# Interface swaps in a minibinder against an EF_0831/AHA_3912 family protein

The target was an EF_0831/AHA_3912 family protein.

Target sequence: MDATKRSTQTVIVSGKGNKKNEAFASALNDVSKKVLKETTEVLIRIEPKEVTIRQAKEQVYTEKFLFFFFPRKRVIYHVELAVEVEIQAIAVEEVDFLTETIKEPNAVVVPFLSKRGV

Starting binder: NDEEDKKIAIDIKIMVEAAEIMIKKGKLDKNDEFLYEILQERKEDAKELLKKSKNKEIRKAARYLLYKIEEIIQ

Here is the predicted structure of the unmutated complex.
């Protein structure tokens, strides 16, 4: 019985930044954290197979400082990506363990009675 | 600690390979300054794995990741 399994998982990650590529790189940097949080199996291999842009936004706002003397326009880029990863893992619950009865690993020999104290 | 080093290697692998996919699709500029900085940090992480780890599989993964990162940032 082969306990190794392959599965596909999609994780949703997001990122933001003052430049478009910064937002993408920030999102990609979080992919592994999401994958590792969502699995409890023994992982052998993880491969990203596809990256899809779910959302890409440019958020424009006016930054005011010094009592409205010098308003500035600011841009924040926000992206949301769907990253499809192929996972190879060991399905631990499908592994057949051989049962063996052993002596207690740290067994201590205790004399039945000691006559020295009497 | 091999379990933590494996997680670090997986972190680097996923980020680098996902970035490679985005670059091939024209959605990420391989010459971008922020991408370069992130990849340089991951390169140093991979070098640290190679220096610290006594596990042959982790060191092999670290060498692979160094190669992949260099392929992007060259």
């Amino acid at each position: 019985m082969d306990a190794t399994k392959r599965s596909t998982q999609t994780v949703i990650v997001s990122g933001k930044g003052n430049k478009k590529n910064e937002a993408f790189a920030s999102a990609l940097n979080d992919v592994s954290k999401k994958v590792l949080k969502e699995t409890t199996e023994v992982l052998i291999r993880i491969e990203p197979k596809e990256v899809t842009i779910r959302q890409a936004k440019e958020q424009v706002y006016t930054e005011k400082f010094l009592f409205f003397f010098f308003p500035r326009k600011r841009v924040i880029y926000h992206v949301e990506l769907a990253v499809e990863v192929e996972i190879q893992a060991i399905a631990v619950e499908e592994v057949d363990f051989l049962t063996e009865t052993i002596k207690e690993p740290n067994a201590v020999v205790v004399p039945f009675l000691s006559k020295r104290g009497v | 600690n091999d379990e933590e080093d494996k997680k670090i290697a997986i972190d680097i692998k996923i980020m680098v390979e996902a970035a490679e996919i985005m670059i091939k699709k024209g959605k990420l500029d391989k010459n971008d300054e922020f991408l370069y900085e992130i990849l340089q940090e991951r390169k140093e992480d991979a070098k640290e794995l190679l220096k610290k780890s006594k596990n042959k599989e982790i060191r092999k993964a670290a060498r692979y990741l160094l190669y992949k990162i260099e392929e992007i940032i060259q």

All structures here were predicted, and the binding outcomes were computed from them rather than measured.

## Helix 1, the loop and the supporting helices

Trial 1 swapped the binder's aspartate 11 to asparagine, lysine 25 to alanine and lysine 27 to glutamate, and predicted affinity fell. On helix 1, Asp11 had hydrogen-bonded to target Ser32, while Lys25 had formed a salt bridge with target Glu50 and a hydrogen bond to the backbone of target Val51. In the loop, Lys27 had rested against target Ile53. The variant could not be placed reliably on the target, and any of the swaps might have been responsible.

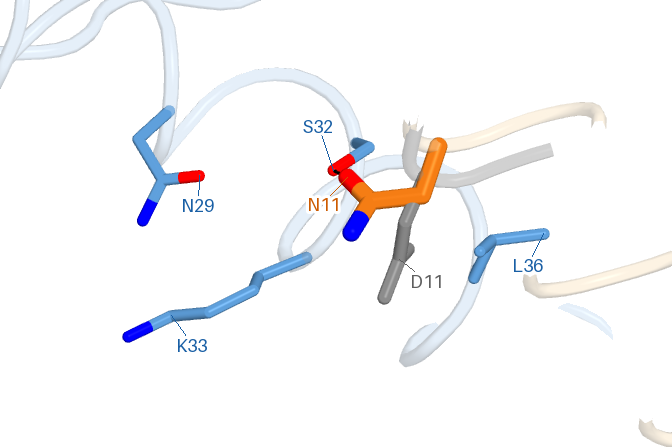
Binder aspartate 11 to asparagine, with the old side chain in gray, the new one in orange and target Asn29, Ser32, Lys33 and Leu36 in blue. Each close-up shows one of several predicted models, with close polar atoms joined by dashes; only those that persist from model to model count as bonds in the text.

In trial 2, alanine 61 to glutamate left predicted affinity about the same. Neither side chain at this helix 3 position made steady contact with the target, which may be why the added charge was tolerated. Some contacts shifted elsewhere, and the starting design remained the running best.

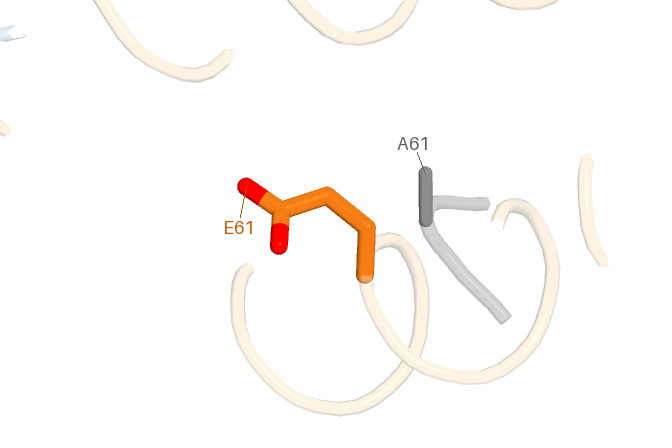
Binder alanine 61 to glutamate, with no target residue near enough to be drawn.

Trial 3 combined alanine 18 to arginine, methionine 22 to arginine and glutamate 33 to lysine. The predicted effect was negative. Binder Met22 had nestled against target Phe24, Leu28 and Val51, with binder Ala18 just reaching target Leu28, Pro48 and Val51. On helix 2, Glu33 had only grazed target Lys19. No dependable complex emerged, plausibly because long, charged arginines suit this hydrophobic patch poorly, though the swaps were not tested separately.

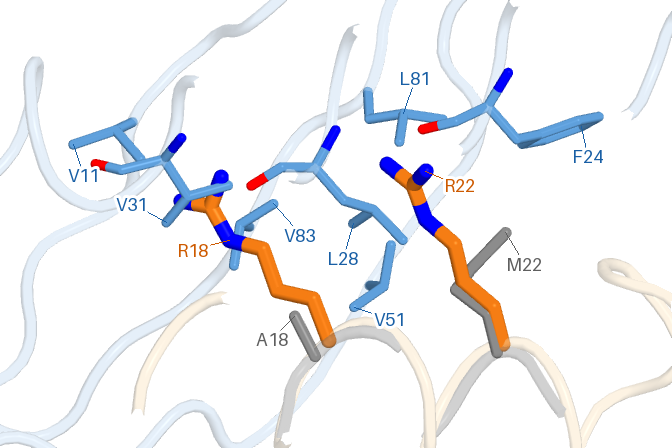
Binder methionine 22 to arginine and alanine 18 to arginine, laid onto the earlier pose near target Phe24, Leu28, Val31 and Val51.

With lysine 25 to tryptophan in trial 4, predicted affinity fell. Tryptophan has no positive charge to pair with target Glu50, and its rigid ring may not reach the target's Val51 backbone as the flexible lysine had. Losing these polar links is a likely explanation, although the variant's binding geometry was uncertain.

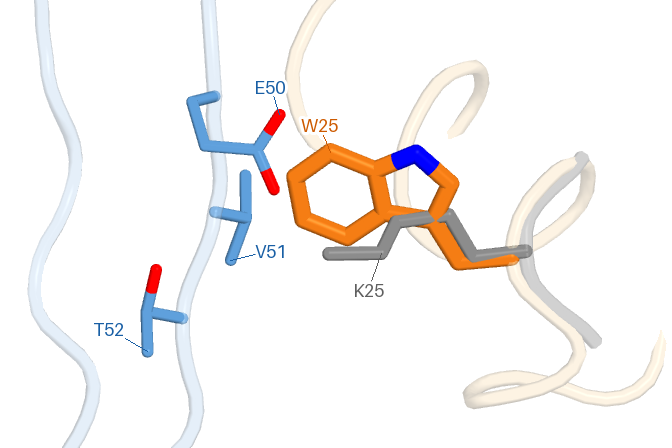
Binder lysine 25 to tryptophan, overlaid on the earlier pose beside target Glu50, Val51 and Thr52.

Trial 5, methionine 15 to asparagine, was expected to reduce affinity. Binder Met15 had lain against target Leu28, and a shorter, polar side chain probably covers that leucine less well. The prediction did not settle on a bound arrangement in which to check this.

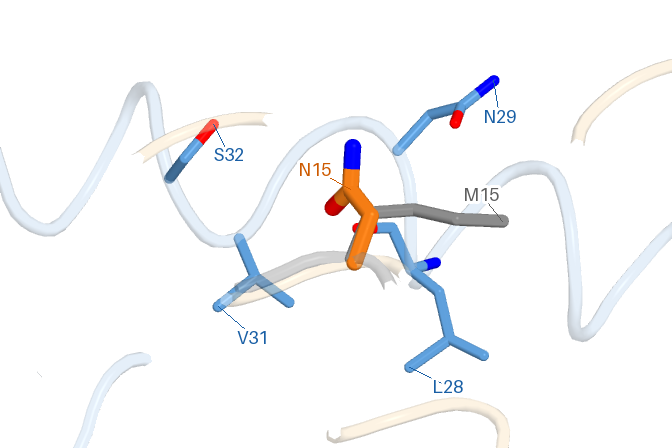
Binder methionine 15 to asparagine, near target Leu28, Asn29, Val31 and Ser32.

## Helix 1 along the target's Arg45 strand

Trial 6 changed lysine 13 to glutamate, and predicted affinity rose sharply. Binder Lys13 had hydrogen-bonded to the backbone of target Ile46. Glu13 instead lay against target Arg45 and formed a salt bridge with it, despite sitting near the like charge of target Glu47. Direct engagement of Arg45 probably helped, but the packing also shifted along the helix. Binder Met15 and Ala18 gained contact with target Ala25 and Leu28, respectively, while other contacts loosened, including binder Met22 against target Leu28. This variant became the running best.

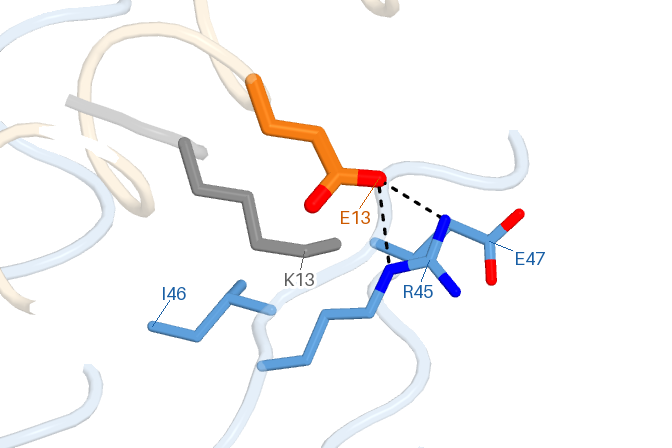
Binder lysine 13 to glutamate, beside target Arg45, Ile46 and Glu47.

Trial 7 brought together lysine 6 to isoleucine, glutamate 13 to arginine and phenylalanine 34 to alanine, with a positive predicted effect. Binder Ile6, like the lysine before it, only brushed target Leu43 and Ile44, although nearby binder Ile10 gained contact with Ile44. Binder Arg13 still lay against target Arg45, now with like charges adjacent in place of the salt bridge. On helix 2, Phe34 had covered target Lys19, Asn21 and Glu22, whereas Ala34 scarcely reached the first two.

No single swap could be credited. The salt bridge was evidently dispensable in this combination, so the packing against Arg45 that glutamate and arginine shared may have mattered more than charge. All three swaps were carried forward in the running best.

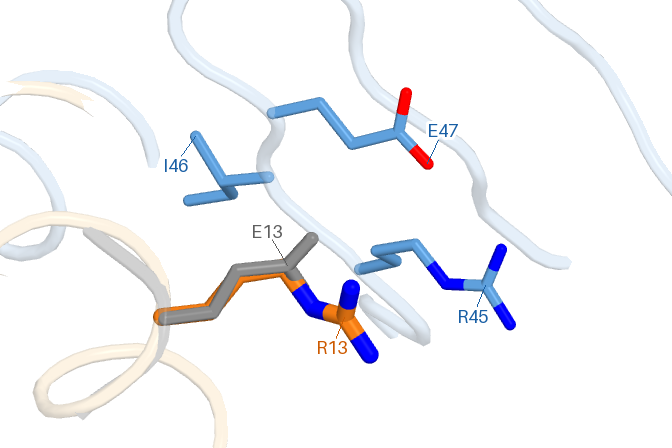
Binder glutamate 13 to arginine, beside target Arg45, Ile46 and Glu47.

In trial 8, the swaps were glutamate 17 to lysine, leucine 28 to isoleucine and isoleucine 38 to leucine. Predicted affinity fell steeply. Binder Lys17 kept the contact with target Pro48, and both it and binder Arg13 formed salt bridges with target Glu47. However, the binder's Leu28 had rested on target Phe24, and Ile28 found no steady partner. Binder Leu38 retained target Ala25 but lost Asn21, and binder Lys25 lost its hydrogen bond to target Val51. These losses may together have outweighed the new charge pairs.

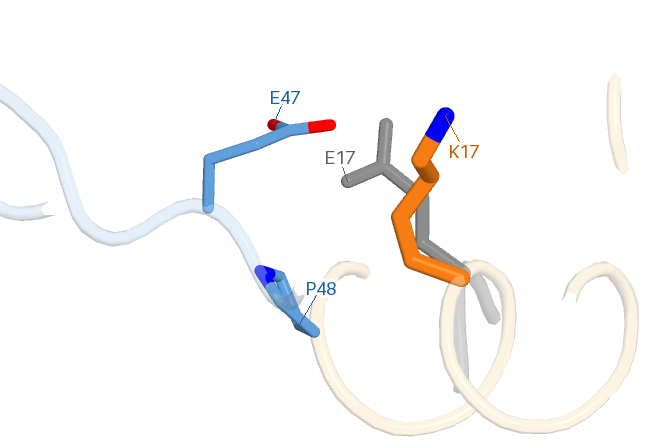
Binder glutamate 17 to lysine, next to target Glu47 and Pro48.

## The face toward the target's helix

Aspartate 11 to phenylalanine, in trial 9, had a strongly negative predicted effect. Binder Asp11 had hydrogen-bonded to target Ser32, which a phenylalanine side chain cannot do. The variant had no reliable placement, perhaps because a bulky ring had replaced a small polar partner.

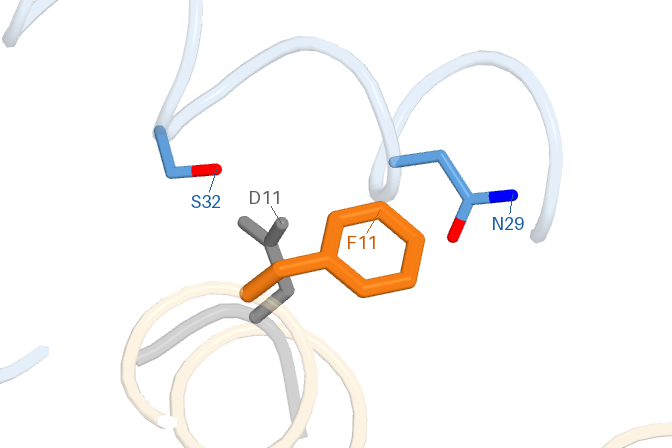
Binder aspartate 11 to phenylalanine, near target Asn29 and Ser32.

Trial 10 changed aspartate 32 to serine, and predicted affinity fell. At this position in the binder's loop, both residues hydrogen-bonded to target Asn21, so the contacts did not explain the decline. A charged carboxylate may simply be the stronger partner for the asparagine.

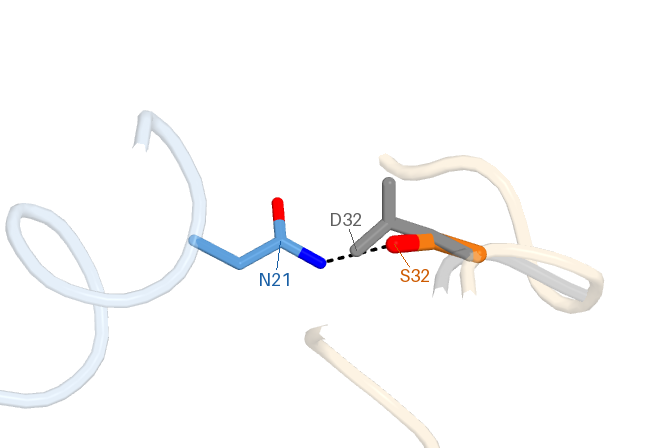
Binder aspartate 32 to serine, beside target Asn21.

For trial 11, alanine 18 to isoleucine was expected to reduce affinity greatly. In the running best, binder Ala18 sat against target Leu28 and Pro48, where the target's helix and strand meet. The isoleucine variant yielded no trustworthy complex. Since it kept the position hydrophobic, the likely difficulty was fitting a larger, branched side chain into a space suited to a methyl group.

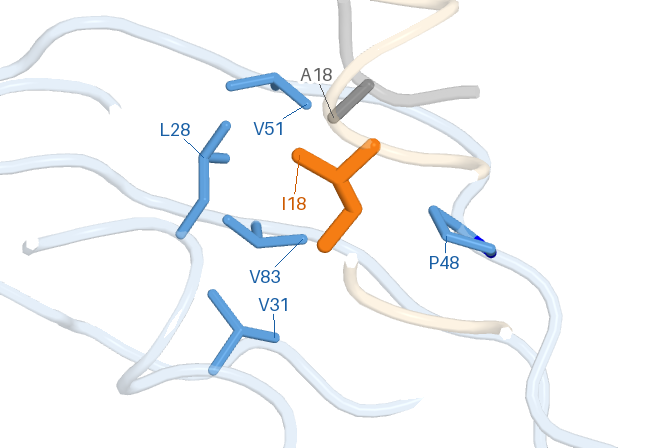
Binder alanine 18 to isoleucine, among target Leu28, Val31, Pro48, Val51 and Val83.

After isoleucine 38 to threonine in trial 12, predicted affinity fell by a large margin. Ile38, on the binder's helix 2, had pressed against target Asn21 and Ala25, while Thr38 only skimmed Ala25. Binder Asp32 gained packing against Asn21, but this apparently did not make up for the smaller, more polar side chain.

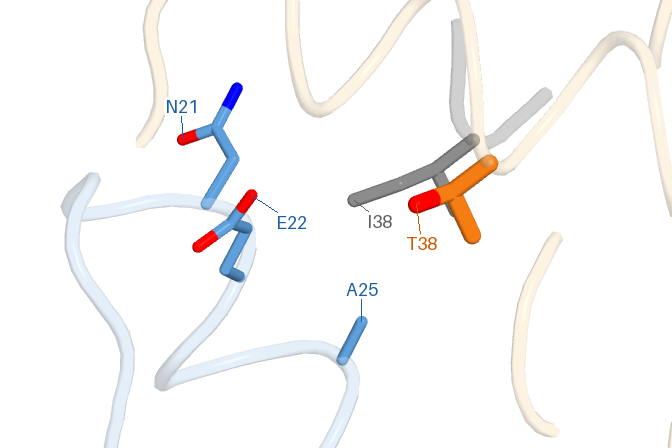
Binder isoleucine 38 to threonine, facing target Asn21, Glu22 and Ala25.

## The rim and the middle of the interface

Trial 13 swapped isoleucine 6 to aspartate, lysine 27 to aspartate and leucine 35 to threonine. Its predicted effect was strongly negative. Binder Ile6 had lightly touched target Leu43 and Ile44, binder Lys27 had leaned on target Ile53, and binder Leu35 had just reached target Asn21. How the variant would sit was unresolved. Short acidic side chains may have suited those hydrophobic neighbours poorly, or threonine may have unsettled helix 2; the trial could not separate these possibilities.

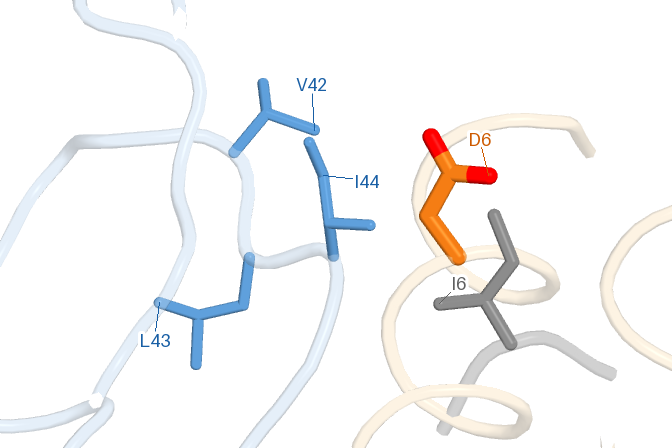
Binder isoleucine 6 to aspartate, laid onto the earlier pose beside target Val42, Leu43 and Ile44.

Trial 14, alanine 34 to phenylalanine, left predicted affinity essentially unchanged. The restored ring again covered target Lys19, Asn21 and Glu22, where alanine had made only glancing contact. An aromatic ring apparently added little on this polar surface, which suggested that the gain in trial 7 came from binder position 6, position 13 or both. The running best kept Ala34.

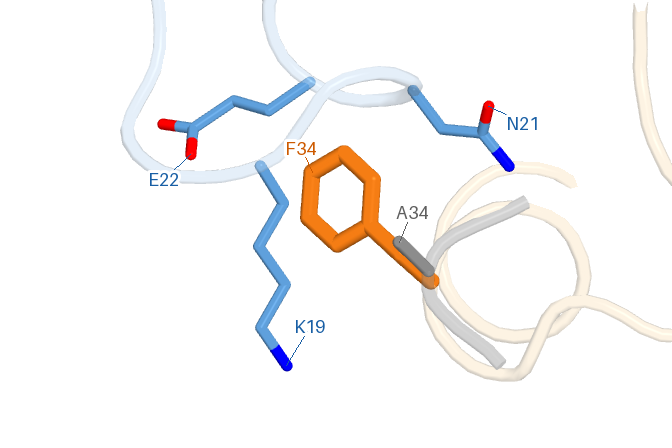
Binder alanine 34 to phenylalanine, near target Lys19, Asn21 and Glu22.

Trial 15 joined arginine 13 to glutamate, alanine 18 to valine and leucine 35 to glycine, and predicted affinity fell sharply. Binder Arg13 had contacted target Arg45, binder Ala18 had fitted against target Leu28 and Pro48, and binder Leu35 had grazed target Asn21. The new contacts could not be established with confidence. Glutamate had been favorable at position 13 in trial 6, so crowding by valine or a loosening of helix 2 by glycine seemed the likelier causes, though neither was isolated.

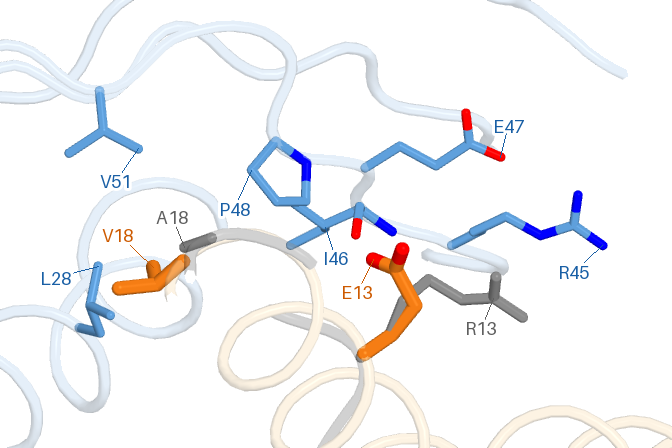
Binder arginine 13 to glutamate and alanine 18 to valine, overlaid on the earlier pose with target Leu28, Arg45, Glu47, Pro48 and Val51.

In trial 16, methionine 15 to histidine was expected to reduce affinity. Binder His15 kept methionine's contacts with target Ala25 and Leu28, reached target Asn29, and hydrogen-bonded to both Asn29 and the Ala25 backbone. Meanwhile, binder Lys27 lost contact with target Ile53. The new bonds may not have repaid the cost of taking a polar group out of water. Together with the asparagine result, this suggested a preference for a nonpolar side chain here.

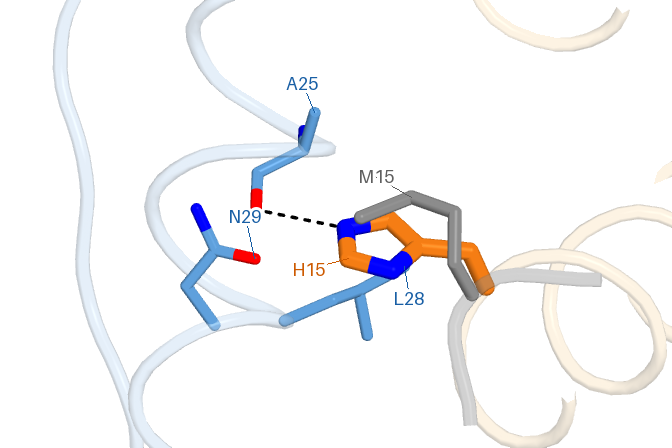
Binder methionine 15 to histidine, beside target Ala25, Leu28 and Asn29.

Trial 17 changed lysine 7 to leucine, and predicted affinity rose. Both side chains, near the start of helix 1, made only marginal contact with target Leu36, so the contacts offered no explanation. Leucine may have been a better neighbour for that hydrophobic residue, or may have steadied the helix. The swap was kept in the running best.

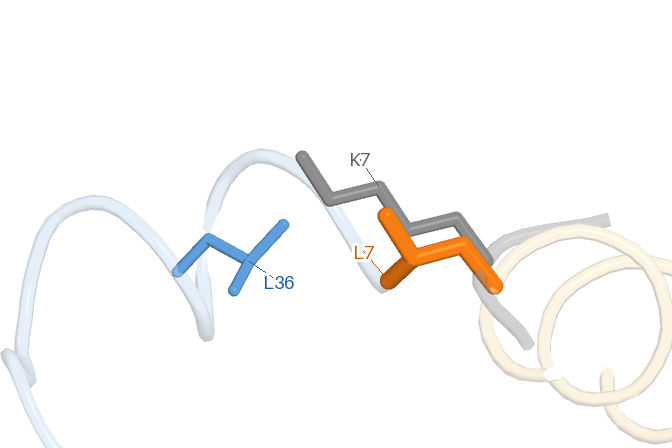
Binder lysine 7 to leucine, near target Leu36.

## The whole interface

The best design overall came from trial 17. Relative to the start, it carried lysine 6 to isoleucine, lysine 7 to leucine, lysine 13 to arginine and phenylalanine 34 to alanine. Its predicted affinity was far higher, and its interface was modelled with confidence.

Final binder: NDEEDILIAIDIRIMVEAAEIMIKKGKLDKNDEALYEILQERKEDAKELLKKSKNKEIRKAARYLLYKIEEIIQ

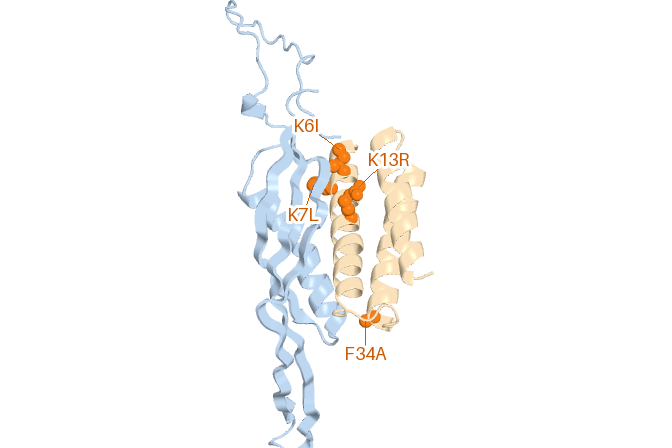
The final complex, with the target in pale blue, the binder in pale orange and the side chains that differ from the start as orange spheres.

The predictions favored a binder helix with a hydrophobic face spanning the target's helix and strand. In the final model, binder Ile6 and Ile10 lay along the target stretch from Leu43 to Ile46, and binder Ile14 met target Val31, Ser32 and Ile46. Binder Ile21 and Met22 continued the contact from target Pro48 to Ile53. In the middle, the preference was for a small alanine at binder position 18 and a nonpolar methionine at 15, both against target Leu28. On helix 2, isoleucine was favored at 38.

Around this face, the predictions favored keeping the polar links from binder Asp11 to target Ser32, binder Lys25 to target Glu50 and Val51, and binder Asp32 to target Asn21. They also favored leucine at binder position 7 and a side chain at 13 that lay against target Arg45. Binder positions 34 and 61 tolerated the alternatives tried.

The changes to avoid, on these predictions, were added bulk at binder position 18, polar replacements at 15 or 38, and aromatic rings in place of Asp11 or Lys25. Extra salt bridges, hydrogen bonds or covered surface did not by themselves ensure a rise in predicted affinity.